Q: The target is a flavodoxin domain-containing protein from Dietzia.

Target sequence: MNALVVYESAWGNPRLVAEAISDGLSPHLTAEVVAAHEAPPLAELTVDLLVVGAPTHAFGLPRDGTREDAHARGGELIPSGVREWLDAAGPASLAVATFDTHVRHPDLPGHAGKKAAKKLRKLGCHP

Starting minibinder: RPYMETFTIVLAPDDPEARLAEAGRILGLLILLYVARPRDDGGPPDDEPPTFTPEQLEAALAEAEAQ

Predicted starting complex, target first:
Amino acid sequence: MNALVVYESAWGNPRLVAEAISDGLSPHLTAEVVAAHEAPPLAELTVDLLVVGAPTHAFGLPRDGTREDAHARGGELIPSGVREWLDAAGPASLAVATFDTHVRHPDLPGHAGKKAAKKLRKLGCHP
Amino acid sequence: RPYMETFTIVLAPDDPEARLAEAGRILGLLILLYVARPRDDGGPPDDEPPTFTPEQLEAALAEAEAQ
């Protein structure tokens, strides 16, 4: 049984969480971790489990403007991420889970993981 | 059997990497147990994503393993 963890991270926290999720899965299945901008197209995945994670930005998943804001504050500049990877995806029927990191201050509106789950549901993945 | 669960990890301002790593490991185990669990489609898809501290994740894992 195989799993893929796809993440987007400007500050290292979502990457660290993604890598730790892989560690938790690995005694029980083969797990790999990849950044969204390096991930294979969703429709080409043959894994048994897909985990998708991202930091919560204003109103959910990161986008160009919010990524530039993160970079201006010292974060890594991410050229494209989970939003773009899912928006370019074709239909899929995978068992999925999503996660997000959410800073308490400031308390931004939205949940990146919930937005990712909605996009995956529209692609055919089942809640 | 596709399942879709969303988890939110709330970050403290001074959260050490070890705490995030422990939270992630526990979340990985919860995802595995949740996905492997047999499920008729009687439950709602979701209402609000759960938010967890590392302590809460440990409690959730213990409860899931007892099932």

A: Every structure and effect described here is computed rather than measured.

Q: Would you expect p.Pro2Trp/p.Phe7Leu/p.Glu17Trp to help this binder engage the target?

A: No, it should hinder engagement, so the starting design remains the baseline. Originally, the binder's loop residue Pro2 rests on target His126, its strand residue Phe7 forms backbone hydrogen bonds with target Thr98 and Asp100, and its helix residue Glu17 meets target Leu16. The variant cannot be placed reliably, so its contacts offer no explanation.

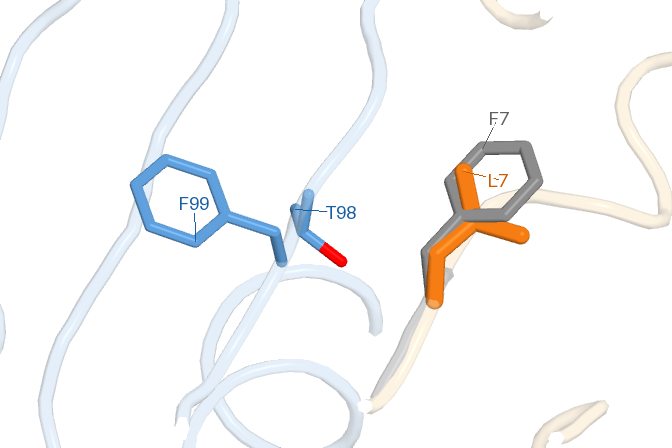
Binder p.Phe7Leu near target Thr98 and Phe99, with the old side chain gray, the new one orange and target residues blue. Throughout, dashed lines are the polar contacts of just the one model drawn; the description keeps to bonds found in a majority of the models.

Q: Does p.Leu11Phe/p.Glu17Lys/p.Arg25Val leave the target bound more firmly?

A: No, just as firmly in the prediction, and the baseline stays. On the binder's first strand, Phe11 keeps leucine's contacts, adding packing against target His102 and a backbone hydrogen bond to target Arg104. On its first helix, Lys17 gains a hydrogen bond to target Asn13, while the shorter Val25 loses target Asp23. Gains and losses may cancel.

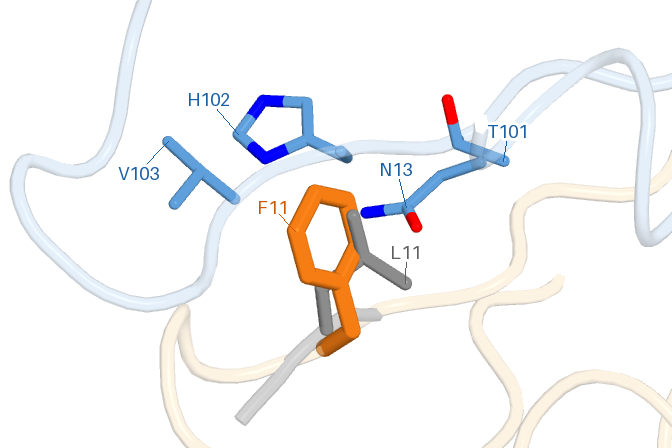
Binder p.Leu11Phe with target Asn13, Thr101, His102 and Val103.

Q: Would p.Gly24Asp/p.Asp46Glu bind less well than the baseline?

A: Yes, less well by prediction, so it is dropped. Binder Gly24, in the first helix, grazes target Val17, Ala20 and Ile21, while loop residue Asp46 skims target Lys114 and Arg121. A charged aspartate may fit badly against that nonpolar patch, but there is no dependable pose to confirm it.

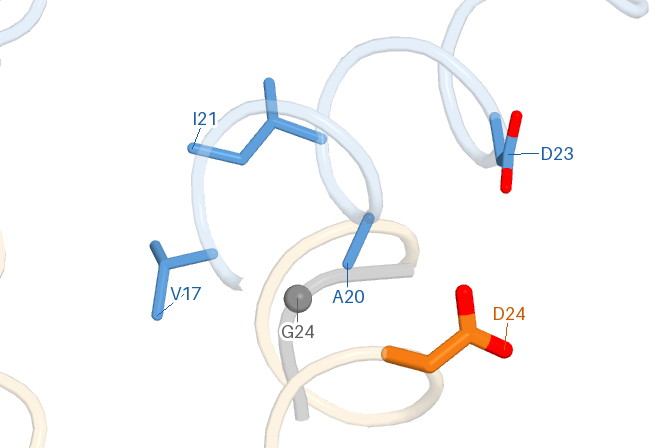
Binder p.Gly24Asp with target Val17, Ala20, Ile21 and Asp23.

Q: Would swapping the baseline for p.Tyr3Phe/p.Leu29Arg improve our hit?

A: Yes, a predicted improvement, and it becomes the baseline. Binder Tyr3 only brushes target Pro127, whereas Phe3 nestles against target Leu49, Ala95 and Val96 and pairs its backbone with that valine. Losing the hydroxyl plausibly suits this hydrophobic surface. Helix position 29 touches target Gly24 either way, though neither mutation is tested alone.

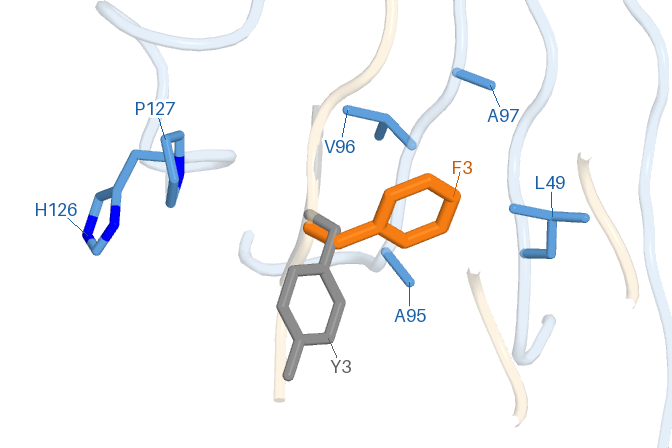
Binder p.Tyr3Phe with target Leu49, Ala95, Val96 and Pro127.

Q: Does p.Glu5Ala/p.Phe7Leu/p.Arg25Lys bind more tightly or more loosely?

A: Neither; it is predicted to bind about as well, and is not kept. Binder positions 5 and 7 pair with the target's strand through backbone atoms, which may explain their tolerance, and Lys25 preserves arginine's contacts with target Ala20 and Asp23. This suggests p.Phe7Leu alone does not account for the first round.

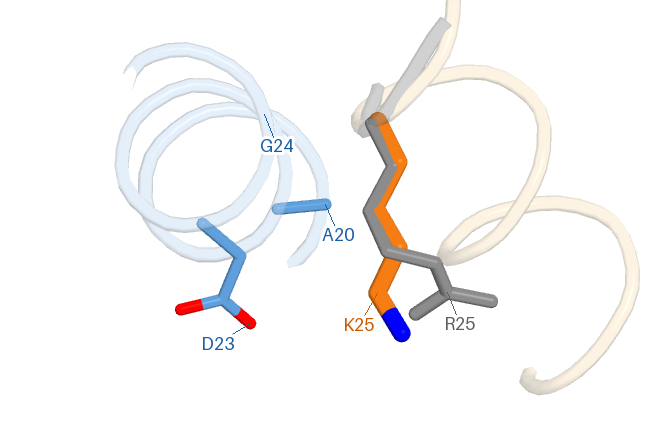
Binder p.Arg25Lys with target Ala20, Asp23 and Gly24.

Q: Is p.Pro2Gly/p.Leu32Phe/p.Thr51Arg a stronger or weaker binder?

A: Stronger, as modelled, so all three carry forward. On the binder's second strand, Thr51 hardly reaches target His111, but Arg51 forms a salt bridge with target Asp107. Helix residue Phe32 keeps target His28 and trades target Leu29 for Met1. Gly2 stays peripheral, while neighboring Phe3 gains a backbone hydrogen bond to target His126. Any of these could contribute.

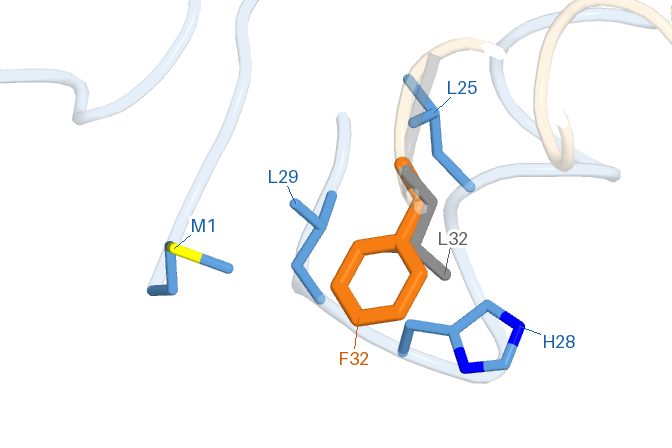
Binder p.Leu32Phe with target Met1, Leu25, His28 and Leu29.

Q: Should p.Leu11Phe/p.Val35Ala help engagement?

A: No, predicted engagement seems unaffected, and the baseline stands. The larger Phe11 adds packing against target His102 and Val103, while trimming helix residue Val35 removes its contact with target Leu49. Again, a variant carrying Phe11 brings no net gain.

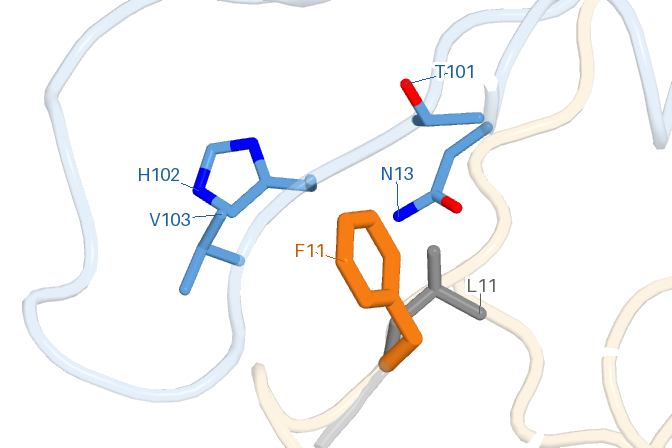
Binder p.Leu11Phe beside target Asn13, Thr101, His102 and Val103.

Q: Does p.Phe3Trp/p.Thr8Val hold the target more firmly?

A: No, about as firmly by prediction, so neither strand mutation is kept. Trp3 covers the same hydrophobic patch plus target Ala97, but loses the backbone bond to target His126. Val8 packs like threonine, without a hydroxyl to bond with target Asp100. That hydrogen bond appears dispensable in this combination.

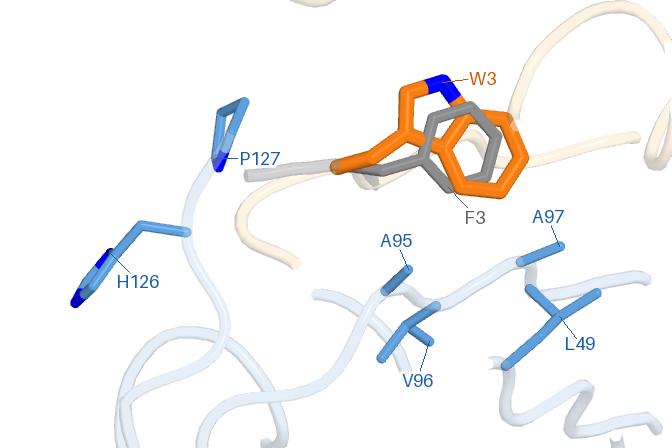
Binder p.Phe3Trp with target Leu49, Ala95, Val96, Ala97 and His126.

Q: Would p.Gly2Ala/p.Arg25Gly/p.Arg29Gly bind less well?

A: Yes, it is expected to, and it is set aside. Ala2 picks up target Pro127, but the binder's arginines, which lie against target Ala20, Asp23 and Gly24, give way to glycines that scarcely reach that helix. Glycine's flexibility may also destabilize the binder's own helix.

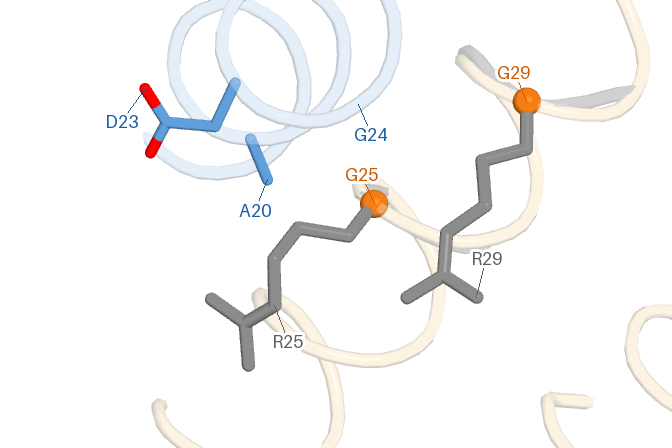
Binder p.Arg25Gly/p.Arg29Gly with target Ala20, Asp23 and Gly24.

Q: Would moving to p.Glu5Ile/p.Ile31Trp improve our hit?

A: No, it is a predicted setback, so the baseline holds. Binder helix residue Ile31 sits against target Leu49 and Ala97; tryptophan leaves that leucine and reaches target Ile21 and Val51. Binder positions 3 and 5 both lose their backbone bonds to target Val96. The bulky ring may pry the strands apart, although Ile5 could also be responsible.

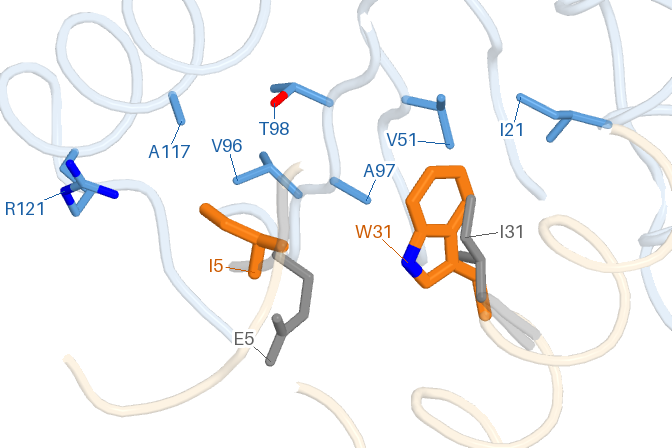
Binder p.Glu5Ile/p.Ile31Trp with target Ile21, Val51, Val96, Ala97 and Thr98.

Q: Does p.Thr6Val/p.Val35Leu bind more tightly or more loosely?

A: More tightly in the prediction, making it the new baseline. Strand residue Val6 gives up threonine's hydrogen bond to target Thr98 and lies against target Gly113 and Lys114, while Leu35 retains valine's contact with target Leu49. Binder Phe7 and Leu27 also gain target Phe99. Better nonpolar packing may outweigh the lost bond, with the credit undivided between the mutations.

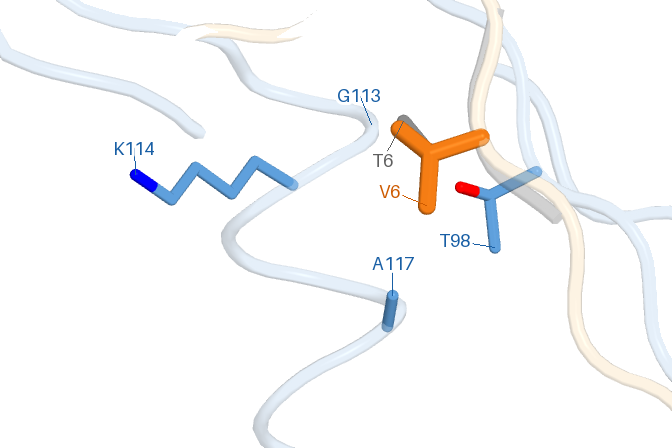
Binder p.Thr6Val with target Thr98, Gly113, Lys114 and Ala117.

Q: Is p.Ala12Asp/p.Pro44Ala/p.Asp47Thr stronger or weaker?

A: Neither; it is modelled on par with the baseline, which stays. Among these binder loop residues, Asp12 only skims target Arg104, Ala44 loses proline's contact with target Pro127, and Thr47 keeps the hydrogen bond to target Lys114. That bond uses the binder's backbone, which may be why it survives.

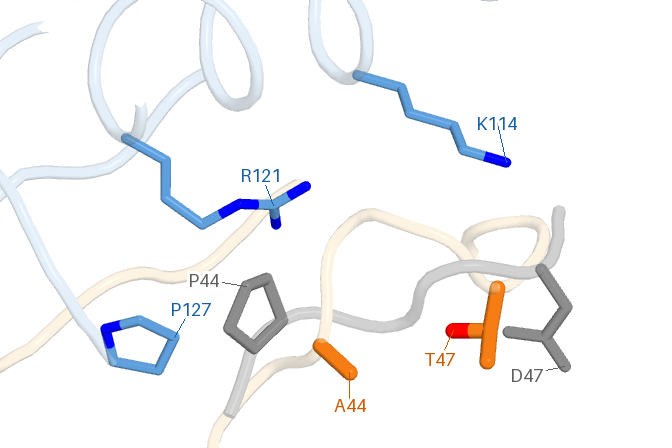
Binder p.Pro44Ala/p.Asp47Thr with target Lys114, Arg121 and Pro127.

Q: Would you expect p.Ala12Pro/p.Phe32Ala/p.Asp47Glu to help?

A: No, it should hinder engagement, and it is discarded. Shrinking binder Phe32 keeps target His28 but loses target Leu29, and Glu47 loses the backbone bond to target Lys114. Position 12 has no lasting contact either way. Reduced helix packing is a plausible cause, but so are the loop changes.

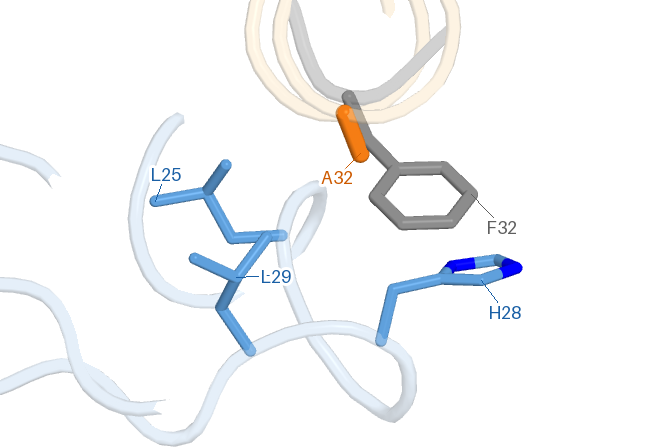
Binder p.Phe32Ala with target Leu25, His28 and Leu29.

Q: Does p.Glu17Asp/p.Glu58Ile leave the target more firmly bound?

A: No, the computed binding is about the same, so the baseline is unchanged. The shorter Asp17 still meets target Leu16, and position 58, on the binder's second helix, makes no consistent target contact before or after.

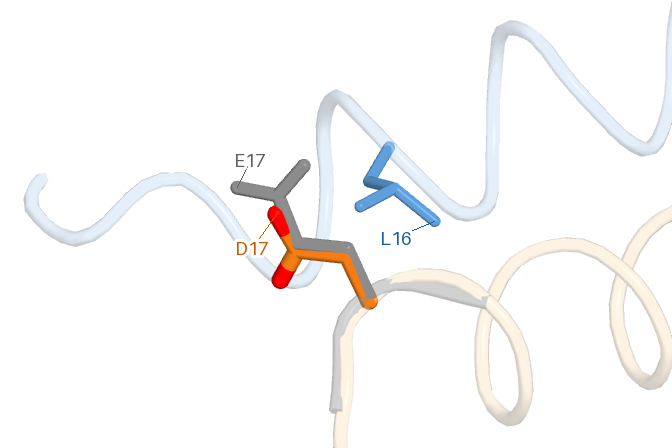
Binder p.Glu17Asp with target Leu16.

Q: Would p.Glu17Asp/p.Pro49Leu/p.Pro50Gln bind less well?

A: No, it is predicted to bind better and becomes the baseline. Binder loop residue Leu49 keeps target His111 but loses target Lys114, and position 50, on the second strand, remains without steady contact. Nearby, binder Asp47 gains a salt bridge with target Arg121. Asp17 still touches target Leu16 and shows no benefit in the previous round, so removing the rigid prolines may be what helps, by letting the loop resettle.

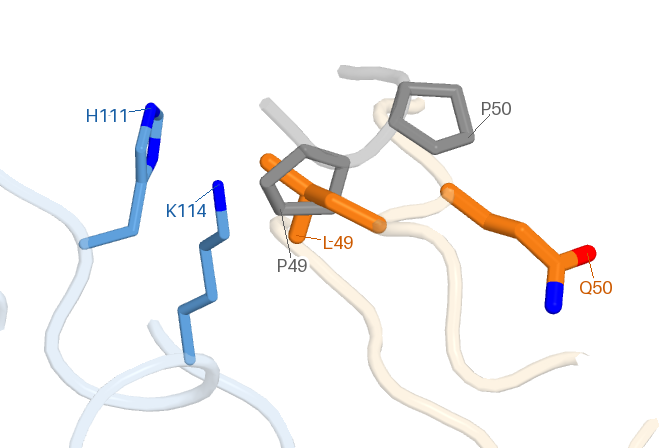
Binder p.Pro49Leu/p.Pro50Gln with target His111 and Lys114.

Q: Would adopting p.Leu11Tyr/p.Leu27Tyr improve our hit?

A: No, it is a large predicted setback and is not adopted. Tyr11 keeps its backbone bonds and exchanges packing against target Asn13 for His102 and Val103. Helix residue Tyr27 still meets target Ile21 and adds a hydrogen bond to the backbone of target Thr98, while binder Phe7 loses target Phe99. Since position 11 tolerates phenylalanine, a bulky polar ring at 27 is the likelier problem, though the contacts do not fully explain so large a drop.

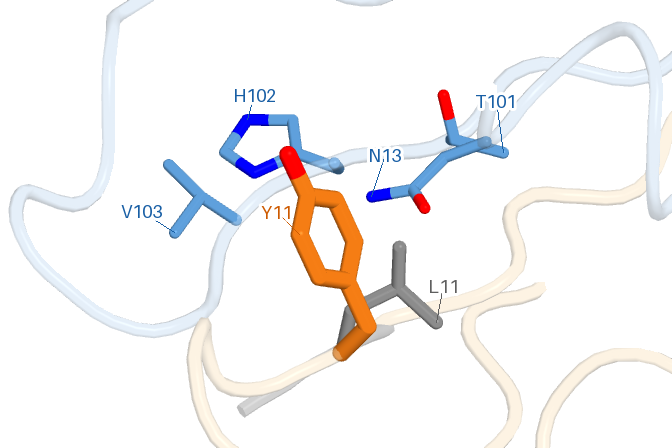
Binder p.Leu11Tyr with target Asn13, Thr101, His102 and Val103.

Q: Does p.Met4Thr/p.Pro45Trp bind more tightly or more loosely?

A: Far more loosely, by prediction, so the baseline stays. Binder strand residue Met4 reaches among target Val96, Leu120, Arg121, Cys125, His126 and Pro127. The short, polar threonine retains only the packing against that valine, plus a hydrogen bond to the cysteine's backbone. In the loop, Trp45 largely loses proline's contact with target Pro127. Vacating methionine's pocket probably matters, though it is not tested separately.

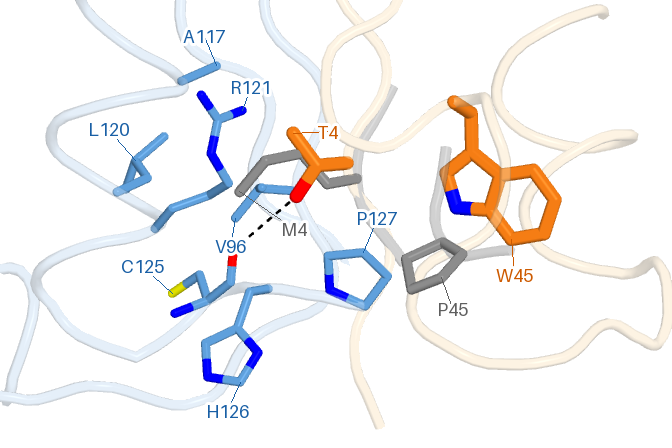
Binder p.Met4Thr/p.Pro45Trp with target Val96, Leu120, Arg121, Cys125 and Pro127.

Q: Which design comes out best overall?

A: The baseline from round fifteen, which has a confidently modelled interface and is predicted to bind far better than the start. It carries p.Pro2Gly/p.Tyr3Phe/p.Thr6Val/p.Glu17Asp/p.Leu29Arg/p.Leu32Phe/p.Val35Leu/p.Pro49Leu/p.Pro50Gln/p.Thr51Arg.

Its sequence: RGFMEVFTIVLAPDDPDARLAEAGRILGRLIFLYLARPRDDGGPPDDELQRFTPEQLEAALAEAEAQ

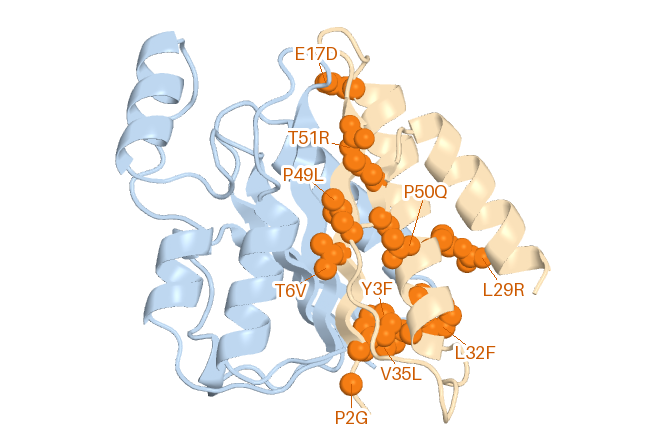
The final complex, with the target pale blue, the binder pale orange and side chains that differ from the start as orange spheres.

Q: What does this target want from a binder?

A: The predictions favor a binder strand, positions 3 to 11, whose backbone pairs along target Val96 to Arg104. It does best with a hydrophobic aromatic at 3, a long nonpolar side chain such as methionine at 4, valine at 6, and leucine or phenylalanine at 7 and 11.

On the binder's adjoining helix, they favor glycine at 24, aliphatic residues at 27, 31 and 35, phenylalanine at 32, and side chains that reach the target helix at 25 and 29. Farther along, the better designs lose the prolines at 49 and 50 and bring binder Asp47 toward target Arg121. Binder Arg51 also arrives with a gain, although its salt bridge is not among the final contacts.

They disfavor designs with aspartate at 24, glycines at 25 and 29, large aromatics at 27 or 31, or small residues at 4 or 32. Because every round combines mutations, each of these single-position preferences is an inference.